An aspartate on one helix of a heavy metal transport/detoxification protein from Alphaproteobacteria gives this site its character, placing a negative charge beside a patch of valines and alanines. The binder is a nanobody. Every gain, loss or tie described here, like every structure, is a computed estimate rather than a measurement.

Target: MQFHIDTMTCFGCARSVTKAIQSVDPAAVVKADPENRKIEVETSAGRADIESVLADAGYPASREAA

Starting nanobody: EVQLVESGGGLVQAGGSLRLSCAASGSISSSPVNRWYRQAPGKQRELVASIFRSGSTQYVDSVKGRFTISRDNAENTLYLQMNSLKPEDTAVYYCWDVQVKGGIREYWGQGTQVTVSS

Structure prediction before any mutation:
């Protein structure tokens, strides 16, 4: 699943995002692209629970245009 | 800071049931996920069940259909209903909490012993 994160502007931010996701699912695989403010996540956790932990960490996912 | 206290463990015969409780000193509704772990003698601590803020649950395969994790946010209490208990379920059961706002912090209870006799 993919997320757009406006506040993830550097690799330090990407590490924080990765740690937050892995606190919910330690087996999650996160590919971060801070230049495009995007992440790709492979996880068994639901999208809503990933969005929730990202918001807790201070990196809320933005809604993508339909 | 969150303090966690487990209760409800004990000795039960195979096929029996127990309900574990975990009382929290802080709001567990602020946690993105709560878990139960267990550790059998001579083994590593293993994940048993997770409950997410959304209310979705996940279980290790060995307990699926037998154990149910639940959470009462008003009482700040996490539960594990254990049915159809087997001797291999014998372990110390720990509840676990994580807080993420302001940095990731994990909290563990002291554990409650569950013993299942054949």
């Amino acid at each position: 699943m993919q997320f757009h994160i406006d506040t993830m502007t550097c690799f330090g931010c990407a590490r924080s995002v990765t740690k937050a996701i892995q606190s919910v699912d330690p087996a999650a695989v996160v590919k971060a692209d801070p230049e495009n403010r995007k992440i790709e996540v492979e996880t068994s956790a639901g999208r809503a629970d990933i969005e929730s932990v990202l918001a807790d960490a201070g990196y809320p996912a933005s809604r993508e245009a339909a | 800071e969150v303090q966690l206290v487990e209760s409800g463990g004990g000795l039960v015969q195979a096929g029996g049931s127990l309900r574990l409780s975990c009382a929290a000193s802080g709001s567990i509704s602020s946690s993105p996920v709560n878990r139960w772990y267990r550790q059998a003698p001579g083994k590593q601590r293993e994940l048993v069940a997770s409950i997410f803020r959304s209310g979705s649950t996940q279980y290790v395969d060995s307990v699926k259909g037998r154990f149910t994790i639940s959470r009462d946010n008003a009482e700040n209490t996490l539960y594990l209903q254990m049915n159809s208990l087997k001797p291999e379920d014998t372990a110390v059961y720990y509840c676990w909490d994580v807080q993420v706002k302001g940095g990731i912090r994990e909290y563990w209870g002291q554990g409650t012993q569950v013993t299942v006799s054949s």

Residues are numbered sequentially along each chain, not by an antibody scheme, which makes that aspartate Asp56. All replacements are in the nanobody. Each variant is built on and compared with the reference, the best design so far.

## Two valines

Q: What follows from V33I in CDR1 and V98L in CDR3?

A: Predicted affinity is higher, and the variant becomes the reference. Binder Ile33 rests against target Val24, as the valine does, while Leu98 turns a glancing contact with target Ser23 into real packing. Binder Arg35 loses its packing against target Pro26. The longer side chains plausibly fill the interface better, though neither can be credited separately.

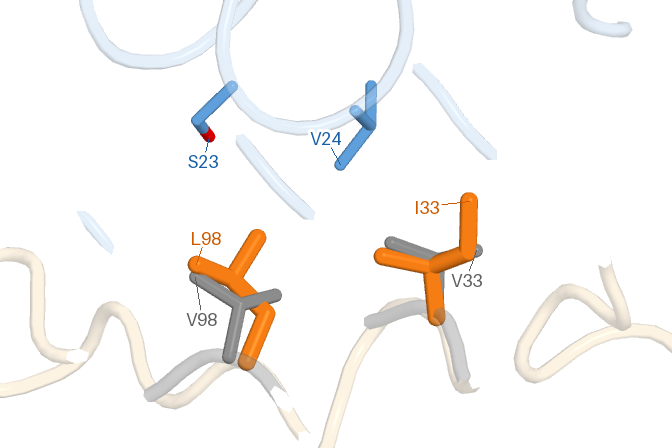
V33I and V98L beside target Ser23 and Val24, with old side chains gray, new ones orange and target residues blue. These views use one predicted model apiece and draw its polar contacts as dashes; some don't hold up in repeat predictions, and the text doesn't count them.

## Lysine and histidine

Q: How does S30K in CDR1 fare with Q58H in CDR2?

A: The pair scores below the reference and is set aside. Binder position 30 only grazes target Asp56 with either side chain. Binder Gln58 hydrogen-bonds to target Ser44, whereas the more rigid histidine scarcely reaches it, making that bond the likelier cost.

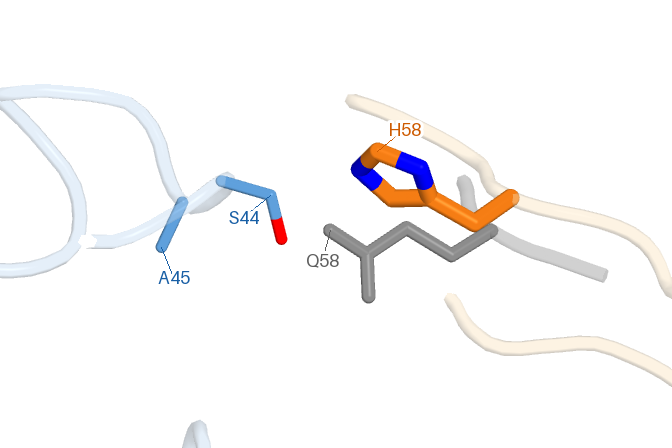
Q58H beside target Ser44 and Ala45.

## Adding and removing glycine

Q: What happens with S54G in CDR2 and G102R in CDR3?

A: The variant comes out far behind in the prediction and cannot be placed reliably on the target. Binder Ser54 hydrogen-bonds to target Asp49 through its backbone and side chain. Glycine removes the hydroxyl and may loosen the loop. Arginine also adds bulk where binder Gly102 just brushes target Asp56, so either replacement could contribute.

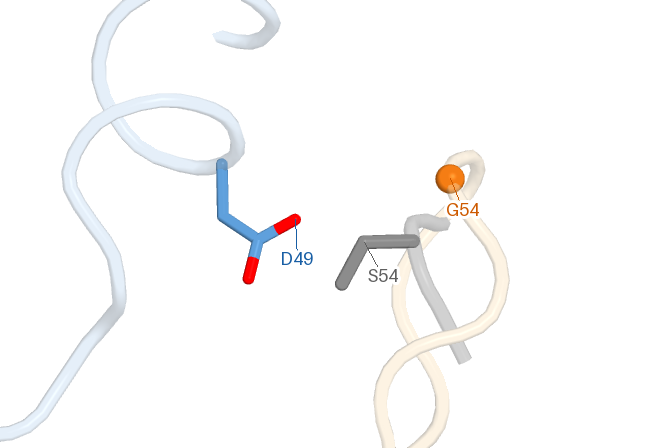
S54G beside target Asp49.

## Relocating an arginine

Q: What comes of R53S in CDR2 together with V100R in CDR3?

A: They are expected to reduce affinity greatly, and no trustworthy complex emerges. Binder Arg53 forms a salt bridge with target Asp56 and a hydrogen bond with target Ser52, a role that short, neutral serine is unlikely to fill. Binder Val100 nestles against target Val53, Asp56 and Ala57, where arginine may be too large despite the nearby negative charge.

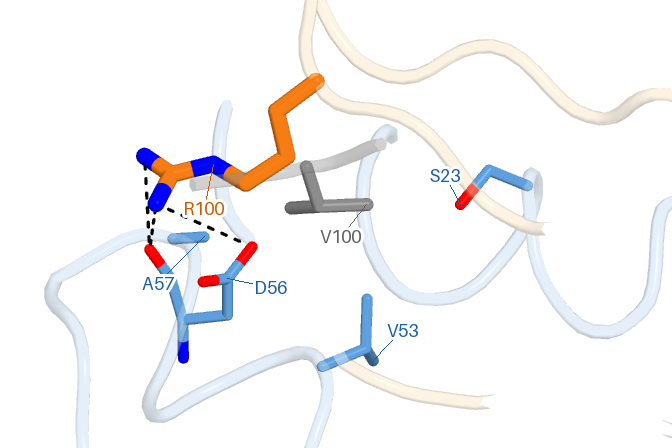
V100R among target Ser23, Val53, Asp56 and Ala57.

## Isoleucine and asparagine

Q: How do Q58I in CDR2 and K101N in CDR3 compare with the reference?

A: Predicted affinity is lower. Binder Ile58 has no polar group to keep the hydrogen bond to target Ser44, and merely skims that residue and Ala45. Binder Asn101 gives up lysine's positive charge and most of its contact with target Asp56. Both losses may matter.

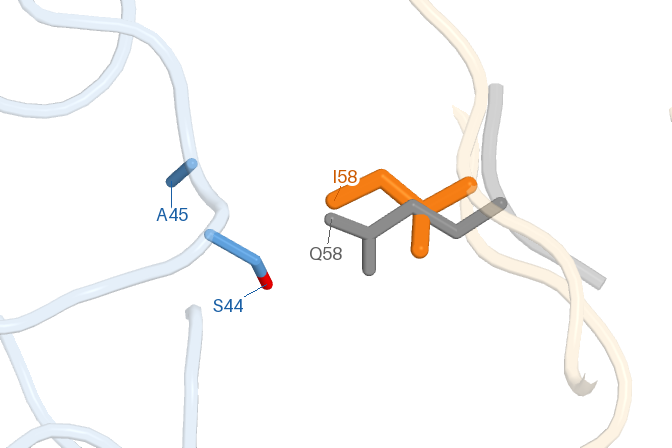
Q58I beside target Ser44 and Ala45.

## Across the three loops

Q: What is the effect of P32K in CDR1, R53Y in CDR2 and L98A in CDR3?

A: The variant scores far below the reference, with no dependable binding arrangement. It replaces binder Pro32, which lies against target Val24 and Val53, with a long charged chain. It also removes the charge that pairs with target Asp56 and trims the leucine that reaches target Ser23. These possible causes cannot be separated.

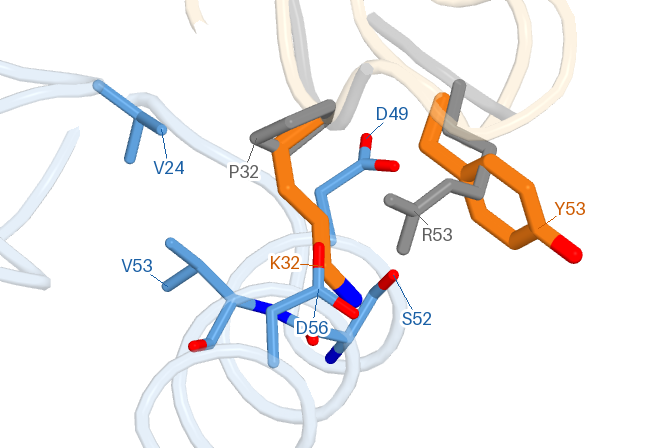
P32K and R53Y laid onto the reference pose, near target Val24, Ser52, Val53 and Asp56.

## Valine, glycine and proline

Q: What do I33V, R53G and V100P do together?

A: Predicted affinity falls steeply, and the nanobody's placement becomes uncertain. Binder Val33 already fits against target Val24 in the starting design, so suspicion falls mainly on the other replacements. Glycine cannot form the salt bridge to target Asp56, and proline may reshape CDR3 where it meets that same helix.

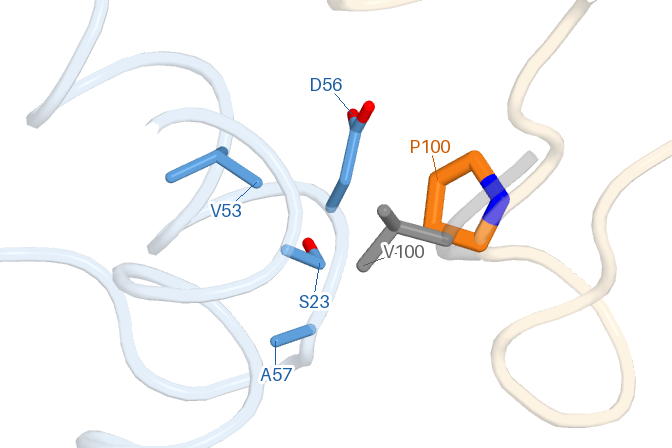
V100P laid onto the reference pose, near target Val53, Asp56 and Ala57.

## An amide and a hydroxyl

Q: How does the design respond to P32N in CDR1 and F52Y in CDR2?

A: It comes out ahead in the prediction, and both replacements enter the reference. Binder Asn32 keeps proline's packing against target Val53, gives up Val24 and adds a hydrogen bond to Asp56. Binder Tyr52 retains the ring's contacts with target Ala45 and Asp49, lies against Val24 and hydrogen-bonds to its backbone.

Elsewhere, binder Leu98 gains contact with target Val24, while binder Arg53 loses its bond to target Ser52 and binder Val100 its packing against target Val53. The new hydrogen bonds plausibly outweigh these losses.

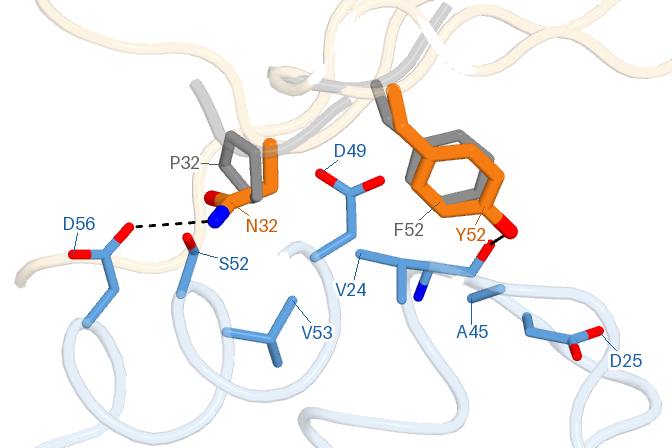
F52Y and P32N with target Val24, Ala45, Asp49, Val53 and Asp56.

## Glycine and a leucine isomer

Q: Where does S54G with L98I stand?

A: Far behind in the prediction, without a credible bound structure. Glycine again removes the hydroxyl that bonds to target Asp49. Isoleucine branches nearer the backbone than binder Leu98 and may fit less well against target Ser23 and Val24. The recurrence of S54G implicates it without isolating it.

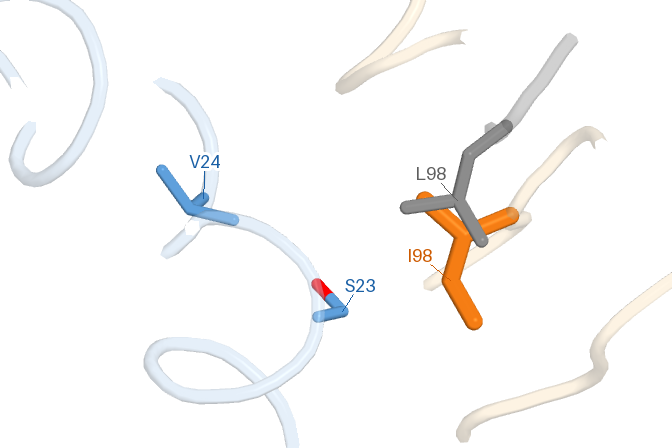
L98I beside target Ser23 and Val24.

## Positive charges in CDR2

Q: What results from Y52R and S54K?

A: Predicted affinity is much lower, and the modelled complex is unreliable. Positive charges might seem suited to target Asp49, but they displace the binder's ring that packs against it and the serine that hydrogen-bonds to it. Shape and bonding geometry appear to matter more here than opposite charge.

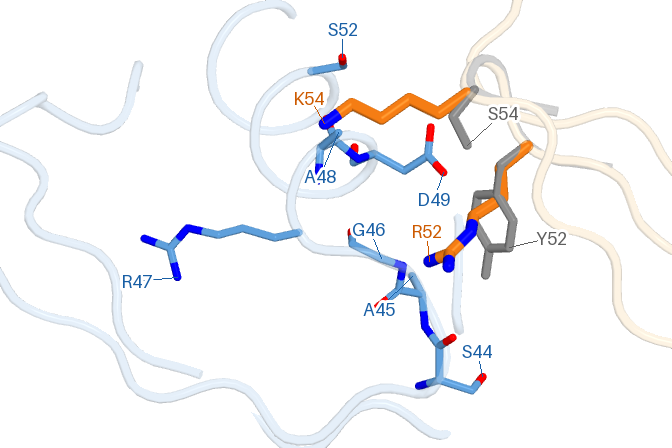
Y52R and S54K laid onto the reference pose, near target Ser44, Ala45, Asp49 and Ser52.

## Phenylalanine and valine

Q: What if Y52F and L98V restore the starting residues?

A: The variant scores below the reference. Binder Phe52 preserves the packing against target Val24, Ala45 and Asp49 but cannot bond to the Val24 backbone. Binder Val98 loses target Val24 and only brushes Ser23. This suggests value in the tyrosine hydroxyl, the leucine's reach, or both.

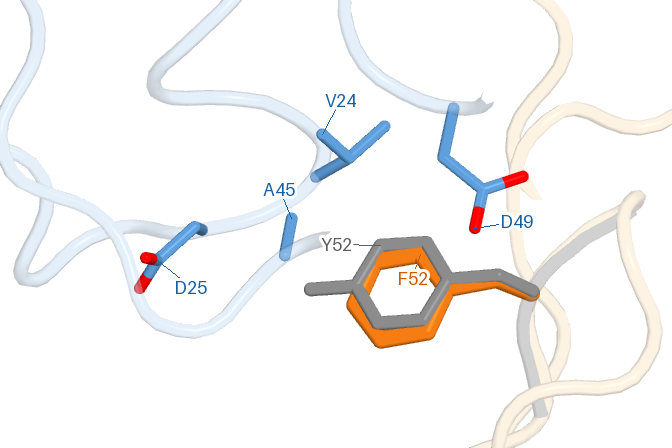
Y52F among target Val24, Asp25, Ala45 and Asp49.

## Two arginines and a leucine

Q: How do S30R in CDR1, S56L in CDR2 and K101R in CDR3 fare?

A: They are expected to enhance affinity, and all three are carried forward. Where binder Ser56 hardly meets target Asp49, Leu56 settles against target Ala45, a natural nonpolar partner. Binder Arg101 lies against target Asp56 as lysine does, position 30 has no lasting target contact before or after, and Leu98 loses its packing with target Val24.

The leucine contact is the most visible explanation, although extra positive charge could also help near this acidic surface.

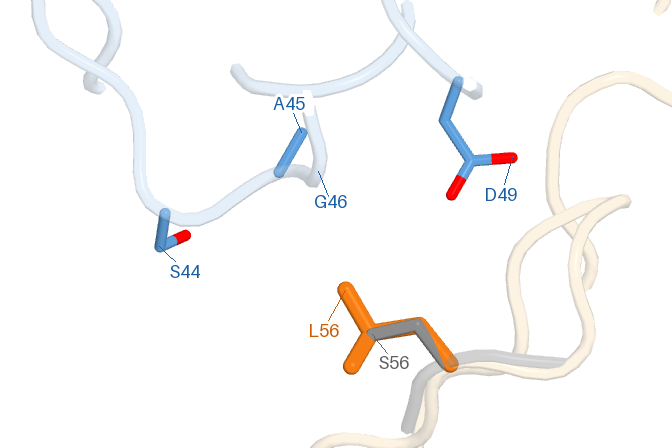
S56L beside target Ser44, Ala45, Gly46 and Asp49.

## Threonine and asparagine

Q: What changes with I33T and R53N?

A: Predicted affinity drops sharply. Binder Thr33 keeps only a faint contact with target Val24. Binder Asn53 loses the salt bridge to target Asp56 and just grazes Asp49 and Ser52. Binder Tyr52 also loses its bond to the target Val24 backbone, although Arg35 regains packing against target Pro26. Both nonpolar fit and charge pairing seem to suffer.

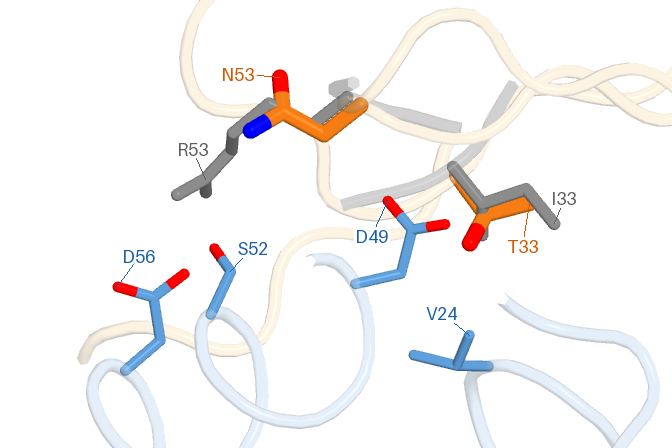
R53N and I33T with target Val24, Asp49, Ser52 and Asp56.

## Leucine and serine

Q: What does R35L in CDR1 do alongside V100S in CDR3?

A: The pair scores far below the reference and leaves the binding mode unresolved. Binder Arg35 donates a hydrogen bond to the backbone of target Val24, which a leucine side chain cannot do. Serine offers less nonpolar surface than binder Val100 for packing against target Asp56 and Ala57. Either loss could be responsible.

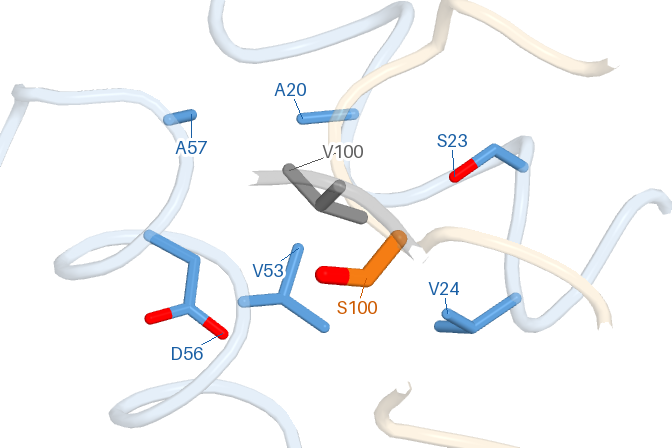
V100S laid onto the reference pose, near target Val24, Val53, Asp56 and Ala57.

## Methionine and valine

Q: How about R35M in CDR1 with I104V in CDR3?

A: A large reduction in affinity is expected, and no convincing complex is found. Methionine has much of arginine's length but cannot donate its hydrogen bond to target Val24. Shortening binder Ile104 may also weaken its packing against target Lys19 and Ser23.

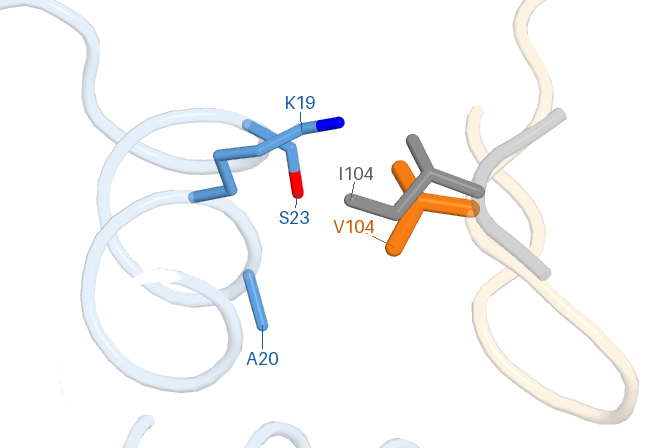
I104V laid onto the reference pose, near target Lys19, Ala20 and Ser23.

## Redistributing bulk

Q: What is the outcome of N32R, I33V and V100I?

A: The variant comes out far behind in the prediction, too uncertain in position for its contacts to be read. Arginine may crowd the spot where binder Asn32 meets target Val53 and Asp56. Isoleucine could likewise overfill the space by target Ala57, while binder Val33 offers target Val24 less surface.

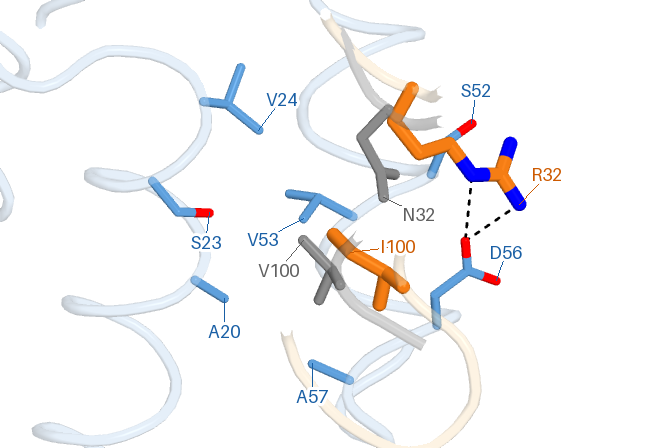
V100I and N32R among target Val24, Ser52, Val53, Asp56 and Ala57.

## Lysine and glycine

Q: What happens when R35K accompanies S54G?

A: Predicted affinity is far lower, with no secure placement on the target. Lysine keeps the charge of binder Arg35 but may miss its bond to the target Val24 backbone. Because S54G also removes the hydroxyl facing target Asp49, the variant cannot show whether lysine alone would be tolerated.

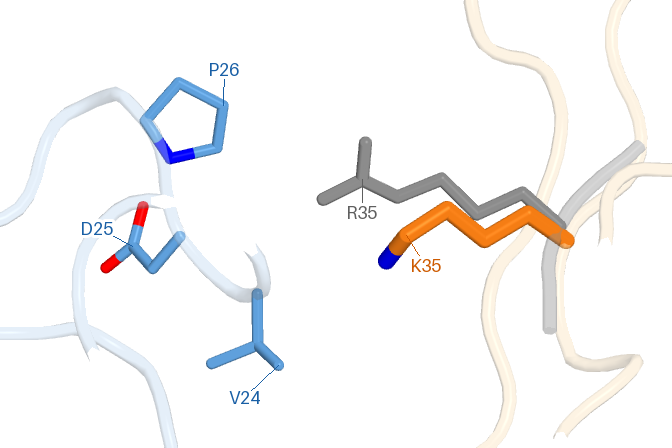
R35K laid onto the reference pose, near target Val24, Asp25 and Pro26.

## Phenylalanine and leucine

Q: How does Y52F fare with I104L?

A: It scores below the reference. Packing actually broadens: binder Leu104 adds target Ala20 to Lys19 and Ser23, binder Leu98 regains target Val24, and binder Val100 regains target Val53. Yet Phe52 again lacks the hydrogen bond to the target Val24 backbone, and the added packing apparently does not make up for it.

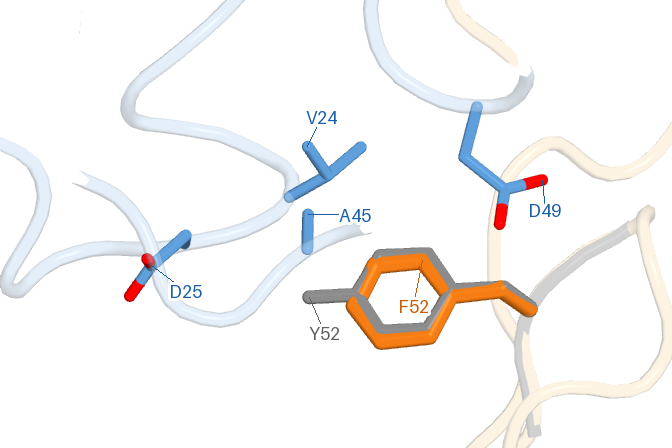
Y52F beside target Val24, Asp25, Ala45 and Asp49.

## What the target asks of a binder

The best design carries S30R, P32N, V33I, F52Y, S56L, V98L and K101R. It comes out far ahead of the starting nanobody in the prediction, and its interface is modelled with confidence.

Final nanobody: EVQLVESGGGLVQAGGSLRLSCAASGSISRSNINRWYRQAPGKQRELVASIYRSGLTQYVDSVKGRFTISRDNAENTLYLQMNSLKPEDTAVYYCWDLQVRGGIREYWGQGTQVTVSS

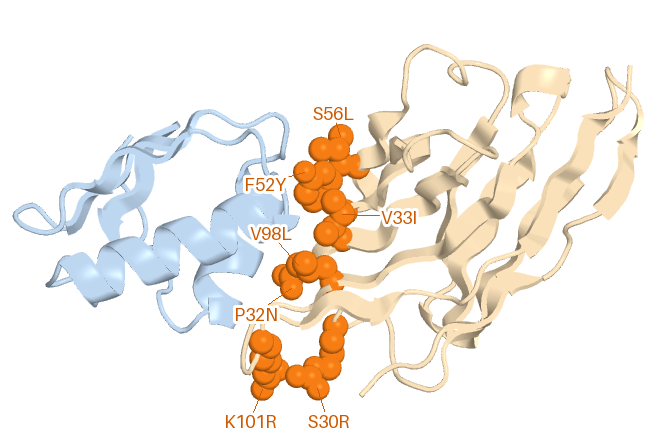
The final complex, with the target pale blue, the binder pale orange and side chains that differ from the start as orange spheres.

The predictions favor specific polar partners for the target's aspartates and exposed backbone. Binder Arg53 and Asn32 engage target Asp56, binder Ser54 bonds to target Asp49, binder Arg35 and Tyr52 bond to the backbone of target Val24, and binder Gln58 reaches target Ser44.

Around these bonds, they favor well-sized nonpolar side chains on the binder: Ile33 on target Val24, Leu56 on target Ala45, Leu98 on target Ser23, Val100 on target Asp56 and Ala57, and Ile104 on target Lys19 and Ser23. A long, positive side chain at binder position 101 also suits target Asp56.

They argue against replacing binder Arg35, Arg53, Ser54 or Val100, putting a long positive residue at position 32, or giving up the hydrogen bonds of Tyr52 and Gln58. Since every variant combines replacements, these preferences are inferences from recurring patterns rather than effects established one residue at a time.